Editing a minibinder against a bacterial transcriptional activator domain-containing protein

The target is a bacterial transcriptional activator domain-containing protein from Actinomycetota.

Target sequence: MYSRPPEHGPESAYELFARGTRLLREGHQHQAALLLSRAKLLEPEKASIREALGRALFMSGRVGPARREFAKAVQLDPANDYAHFALALACERTGERGRALGHLRLAVAMRPGVDDYEAALARLAG

Starting minibinder: MTPEEEDALYKRGFLRKLKGYEARIAAAVAAGDHELAFALAKEGSELVSKFWDFMDEREARLRQ

The predicted pose of the binder on its target:
């Protein structure tokens, strides 16, 4: 007697992204990076997945890889002020102050009056 | 011209262009012209990335 195969498929990129971002909010950045890396494999050109993976990597202390993911997120959605800000923080941590300032100035231009952006700009410019 | 003097010229030109994008992006956002803001943000982002890629490559050559 043959049984039917299980009625489940692999998680979609959206499902992995949703679980990954929840893990980030809960402070489980290493687990989040694993799920978000899988989401990236399924949809490598999705800016939101790249940004979230960058956040997970950055919170895990893997700043170089985080910078690369944030840079791709900016390339995919260049009007995303937060992605520019996140990229600037990663560039600052890798000693690339000029690159950090450039992206931070763009973030402020896109959304003036965001306290975190202004504070970072003041820190890097002064 | 010395390498330091060239760096100063490159950075001055870059900052002038970047300030132009900053002003135009802010104006487009304030006007609600989201298509223009996106196009200007794309150009400004490319400017920042390409300029510092150029400066990094130049520094590597000078260290050799």
């Amino acid at each position: 007697m043959y049984s039917r195969p299980p009625e489940h498929g692999p998680e979609s990129a959206y499902e992995l992204f949703a679980r990954g971002t929840r893990l980030l909010r809960e402070g489980h950045q290493h687990q989040a990076a694993l799920l978000l890396s899988r989401a990236k494999l399924l949809e490598p050109e999705k800016a939101s997945i790249r940004e979230a993976l960058g956040r997970a990597l950055f919170m895990s202390g893997r700043v170089g890889p985080a910078r690369r993911e944030f840079a791709k997120a900016v390339q995919l959605d260049p009007a995303n002020d937060y992605a520019h800000f996140a990229l600037a923080l990663a560039c600052e941590r890798t000693g690339e102050r000029g690159r950090a300032l450039g992206h931070l100035r763009l973030a402020v231009a896109m959304r003036p009056g965001v306290d975190d952006y202004e504070a970072a700009l003041a820190r890097l410019a002064g | 011209m010395t390498p330091e003097e060239e760096d100063a010229l490159y950075k001055r030109g870059f900052l002038r262009k970047l300030k132009g994008y900053e002003a135009r992006i802010a104006a487009a956002v304030a006007a609600g012209d989201h298509e223009l803001a996106f196009a200007l943000a794309k150009e400004g982002s490319e400017l920042v990335s390409k300029f510092w890629d150029f400066m990094d490559e130049r520094e590597a050559r000078l260290r050799q």

All structures and binding effects described here are computer predictions, not laboratory measurements.

The first variant changes the binder's Gly44 to Asn, and predicted affinity falls sharply. Gly44 sits in the binder's second helix, where it just grazes the target's Leu106. With Asn there, the binder can no longer be placed on the target with confidence. Glycine has no side chain, so a plausible reading is that the helix comes too close to the target here to make room for Asn. The starting design remains the running best.

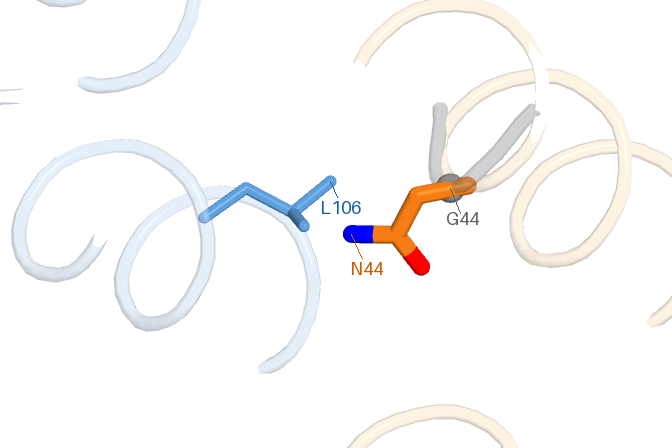
Gly44 to Asn near the target's Leu106, with the variant laid onto the earlier pose, the old residue in gray, the new one in orange and the target residue in blue. In every panel, a dashed line is a polar contact in that particular model; a bond that most other predictions lack is treated as absent in the text.

Changing Gly13 to Glu, in the binder's first helix, leaves predicted binding essentially unchanged. Neither residue keeps up any contact with the target, which probably explains why the added bulk and charge matter so little. Elsewhere, the binder's Ala41 picks up a contact with the target's Pro78, to no evident benefit. The edit is not kept.

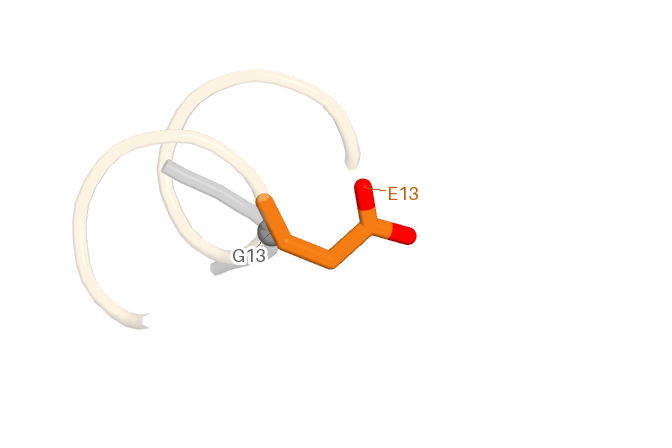
Gly13 to Glu, with no target residue near enough to be drawn.

With Leu15 to Val, also in the first helix, predicted binding is greatly reduced. Leu15 only brushes the target's Arg105, and the variant has no reliable bound structure, so the contacts say little about the cause. Valine branches right next to the backbone and suits a helix less well than leucine, which may play a part. Leu15 stays.

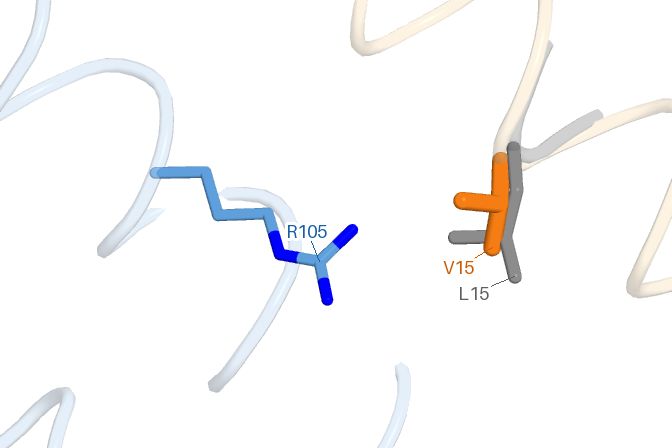
Leu15 to Val, beside the target's Arg105.

The next variant takes Phe38 to Met, and predicted affinity drops steeply. From the second helix, the Phe ring rests against Pro78 in a target loop, whereas Met lies against the neighboring Ala79. Proline offers a nonpolar ring for hydrophobic side chains to cover, and losing that contact could account for the drop. The edit is discarded.

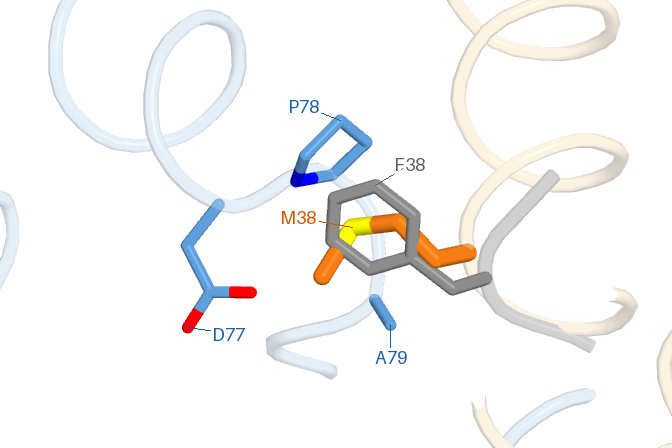
Phe38 to Met, with the target's Asp77, Pro78 and Ala79.

Ala41 to Val brings a large fall in predicted affinity. The binder's Ala41, one turn further along the second helix, tucks its methyl group against the target's Ala79. With Val, no dependable binding arrangement emerges. The space against this loop seems too tight for a branched side chain, and the running best keeps Ala.

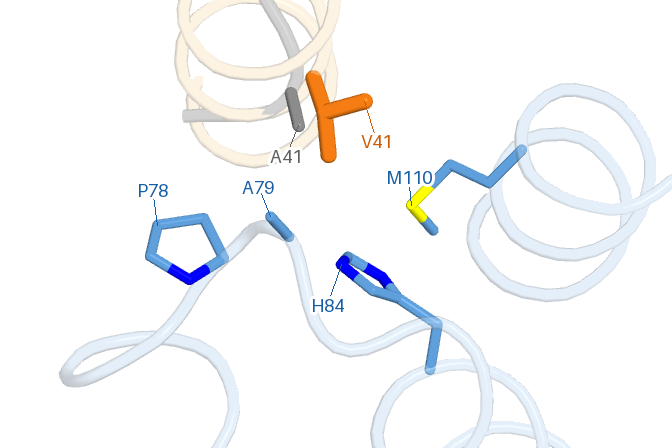
Ala41 to Val, among the target's Pro78, Ala79, His84 and Met110.

Next door, Lys42 to Phe strongly reduces predicted binding. Both side chains lie against the target's Pro78, so the local contact does not explain the result. Over on the first helix, however, the binder's Leu18 loses its contact with the target's Arg105. The rigid ring may shift how the binder sits, in a way the flexible lysine does not. This edit is dropped too.

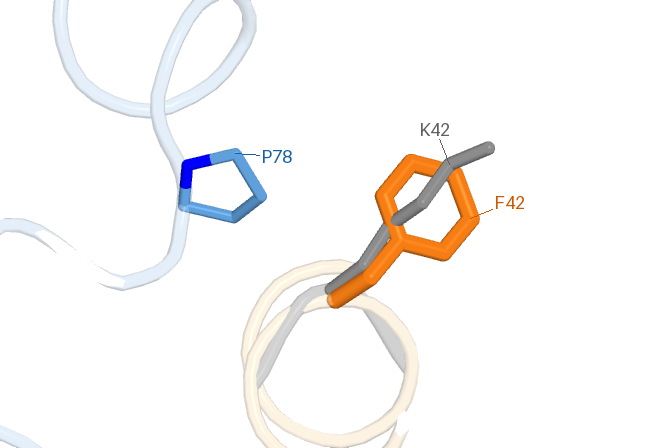
Lys42 to Phe, next to the target's Pro78.

Changing Leu15 to Gln improves predicted binding. Where Leu made only glancing contact with the target's Arg105, Gln forms a hydrogen bond to it. Glutamine is comfortable in a helix, unlike the valine tried earlier, and its amide oxygen can accept a hydrogen bond from arginine. The gain could come from that bond or, more generally, from having a long polar side chain at the edge of the interface. This variant becomes the running best.

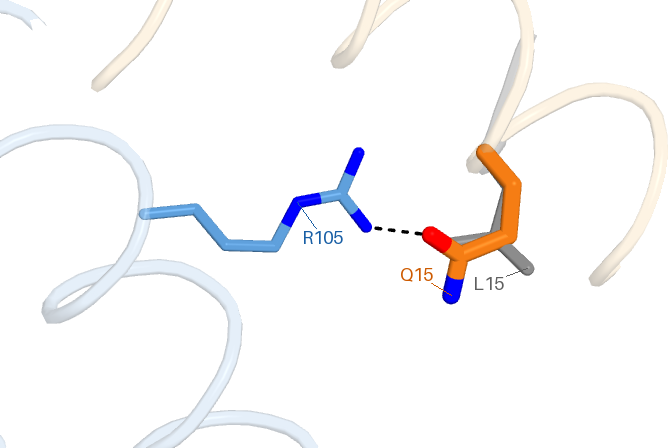
Leu15 to Gln, with the target's Arg105.

On that new background, Asp53 to Glu lowers predicted affinity by a wide margin. Asp53, in the binder's second helix, forms a salt bridge with the target's Arg99, while Glu hardly meets that arginine at all. The charge is the same and the side chain is only one carbon longer, which suggests that the salt bridge depends on exactly where the carboxylate lands. Asp53 is retained.

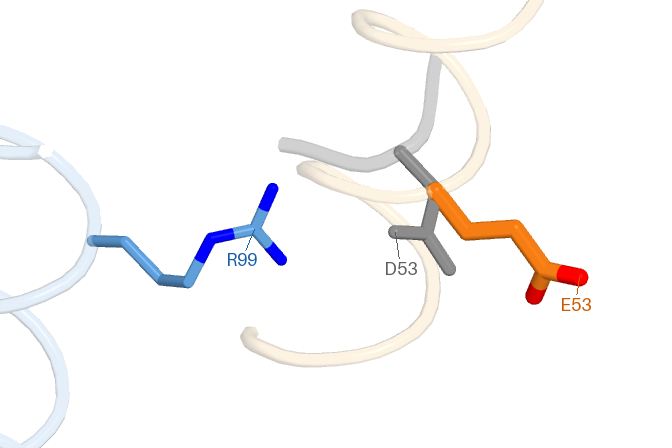
Asp53 to Glu, with the target's Arg99.

Predicted binding is also much reduced by Ser49 to Ala. Ser49, a turn earlier in the same helix, is in marginal contact with the target's Arg99. The variant is modelled in a different pose, with Ala49 against the target's Arg62 and Pro65, so these new contacts reflect a displaced binder. A polar group at position 49 may help favor the original placement. The running best does not change.

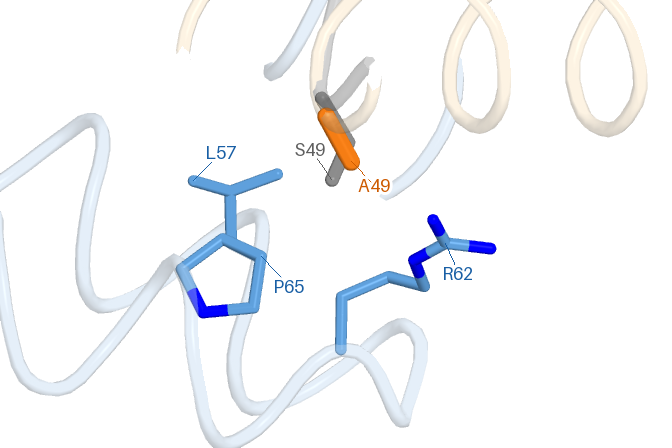
Ser49 to Ala, with the old binder laid onto the new pose and the target's Leu57, Arg62 and Pro65 drawn.

With Ser49 to Asp, predicted affinity rises substantially. In place of serine's faint contact, Asp49 makes a salt bridge and a backbone hydrogen bond with the target's Arg99, plus a hydrogen bond to the target's His103. The binder's Val48 also comes to rest against Arg99. A short acidic side chain appears well matched to this patch, where it can reach both the arginine and the histidine while the binder's Asp53 engages the same arginine. The running best now carries Gln15 and Asp49.

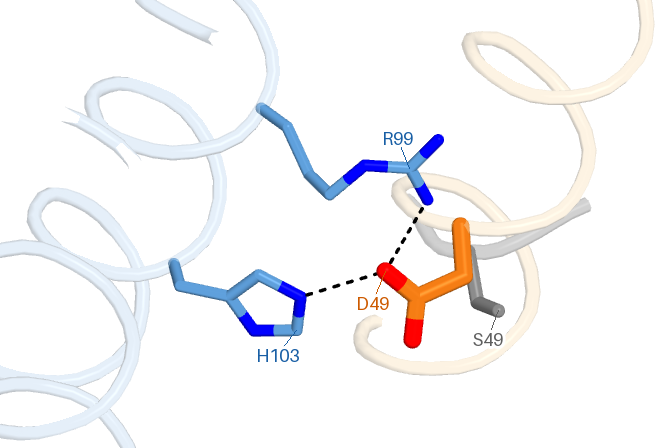
Ser49 to Asp, with the target's Arg99 and His103.

Further along the second helix, Asp56 to Asn improves predicted binding. Asp56 has mixed surroundings: it forms a salt bridge with the target's Arg99 but also sits near the target's negatively charged Glu96. Asn is similar in shape but neutral, and only skims both residues. Removing the repulsion seems to be worth more than the lost salt bridge, perhaps because Asp49 and Asp53 already pair with that arginine. Asn56 joins the running best.

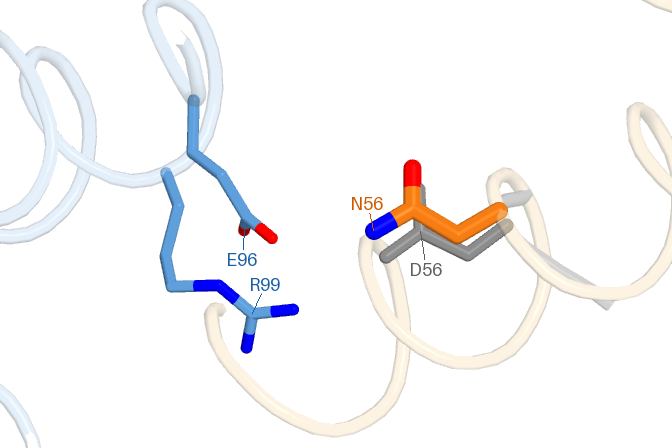
Asp56 to Asn, with the target's Glu96 and Arg99.

Back in the first helix, Gln15 to Arg leaves predicted affinity about level. The hydrogen bond to the target's Arg105 disappears, and Arg15 finds no lasting contact to replace it. That bond therefore looks dispensable, at least in this version of the binder. Taken together, the variants at position 15 suggest a preference for a long, polar, helix-friendly side chain more than for one particular bond. Gln15 is kept.

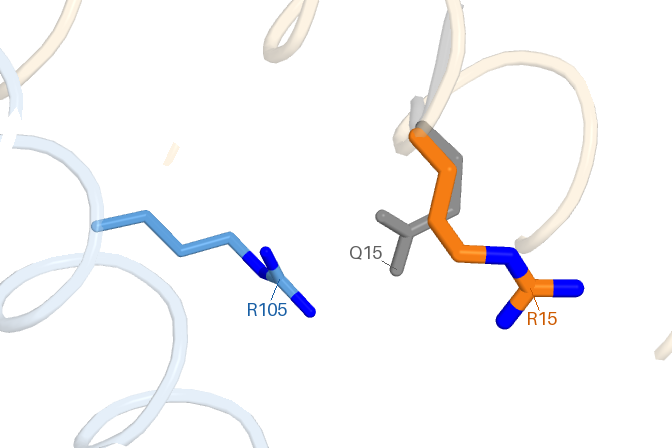
Gln15 to Arg, shown with the target's Arg105.

Trimming Ile25 to Val makes no real difference to predicted binding. From the binder's first helix, either residue nestles against the target's Ala109 and Met110. Valine is one carbon smaller but apparently still covers this nonpolar patch well enough. The running best retains Ile25.

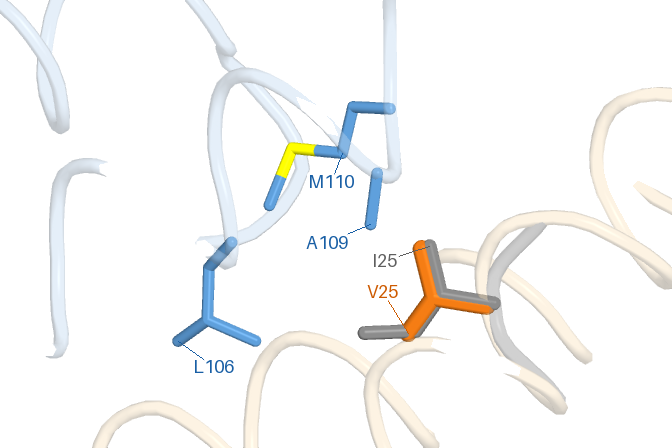
Ile25 to Val, with the target's Leu106, Ala109 and Met110.

When the edit is Val48 to Tyr, predicted affinity falls a long way. Val48, in the second helix, fits against a target helix at Arg99, Gly102 and His103, and the Tyr variant yields no trustworthy pose. A glycine in a helix leaves a shallow hollow that a compact side chain can fill, and the large tyrosine ring probably cannot fit there without pushing the helices apart. Val48 stays.

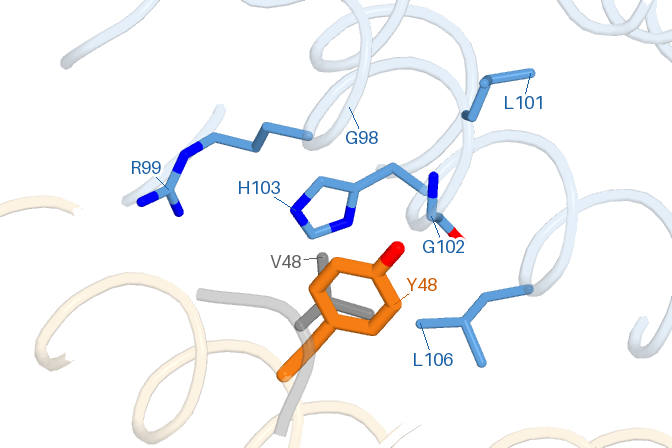
Val48 to Tyr, with the target's Gly98, Arg99, Leu101, Gly102, His103 and Leu106.

Predicted binding is roughly unchanged by Phe38 to Leu. In the running best, Phe38 lies against both Pro78 and Ala79 of the target, and Leu preserves both contacts. An aromatic ring thus seems unnecessary. Leu keeps the proline contact that Met lost, which may explain their different outcomes, although Met was tried on the starting design. The edit is not carried forward.

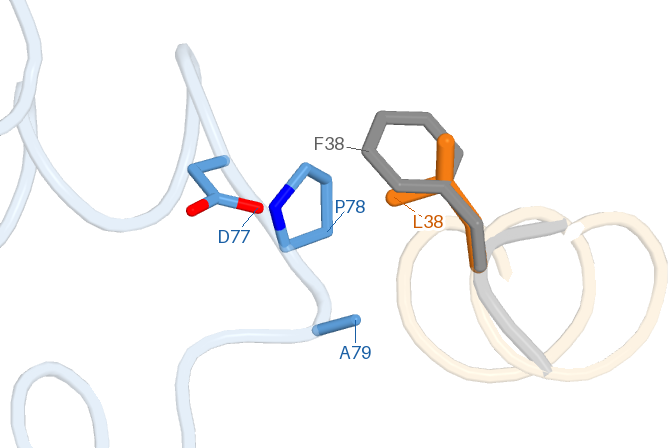
Phe38 to Leu, with the target's Asp77, Pro78 and Ala79.

Ala41 to Gly leaves predicted affinity about where it was. Ala41 now sits snugly against the target's Pro78 and Ala79, while Gly makes only light contact with Pro78 and Met110, and the binder's Phe38 loses touch with Ala79. These losses appear to cost little. Set beside the Val variant, this suggests that position 41 tolerates a gap more easily than extra bulk. Ala41 remains.

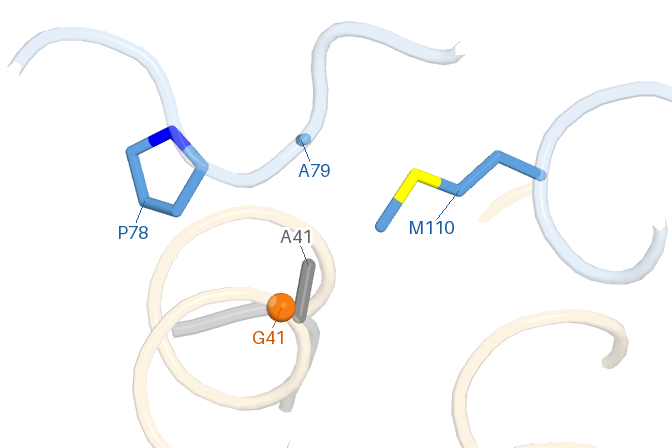
Ala41 to Gly, with the target's Pro78, Ala79 and Met110.

The best design overall combines Leu15 to Gln, Ser49 to Asp and Asp56 to Asn. Its predicted binding is greatly improved over the start, and its interface is modelled with confidence.

Final minibinder: MTPEEEDALYKRGFQRKLKGYEARIAAAVAAGDHELAFALAKEGSELVDKFWDFMNEREARLRQ

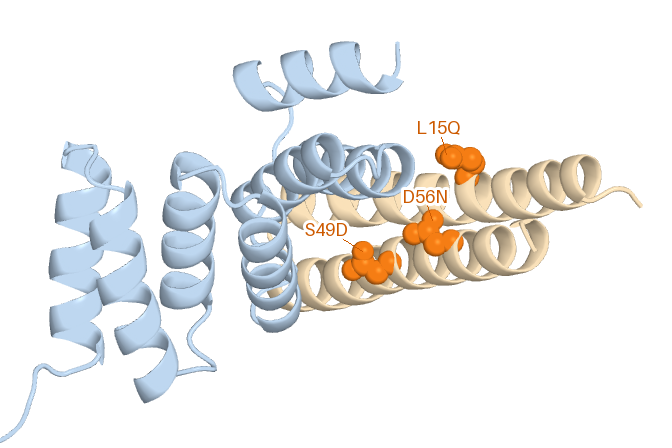
The whole final complex, with the target in pale blue, the binder in pale orange and the edited side chains Gln15, Asp49 and Asn56 as orange spheres.

For this target, the predictions favor short acidic side chains around its Arg99. The binder's Asp49 and Asp53 both form salt bridges there, and Asp49 also reaches the target's His103. At binder position 56, close to the target's Glu96, neutral Asn is preferred to another Asp. Nearby, compact Val48 fits over the target's Gly102, and Trp52 lies against the target's Gly98 and Arg99 and hydrogen bonds to the Gly98 backbone.

On the binder's first helix, Leu18 contacts the target's Arg105 and Leu106, and Glu22 forms a salt bridge with Arg105. Like Trp52, these two are never edited, so their importance is inferred from the structure alone. Position 15 does best with a long polar residue, Gln or Arg, and position 25 accepts Ile or Val against the target's Ala109 and Met110. Facing the target's loop at Pro78 and Ala79, the predictions favor Phe or Leu at binder position 38, Ala or Gly at 41, and Lys over Phe at 42.

What they disfavor most consistently is extra bulk where the second helix runs close to the target, at positions 41, 44 and 48. They also warn against several edits that look mild on paper: Val at 15, Met at 38, Ala at 49 and Glu at 53 each bring a large loss of predicted affinity.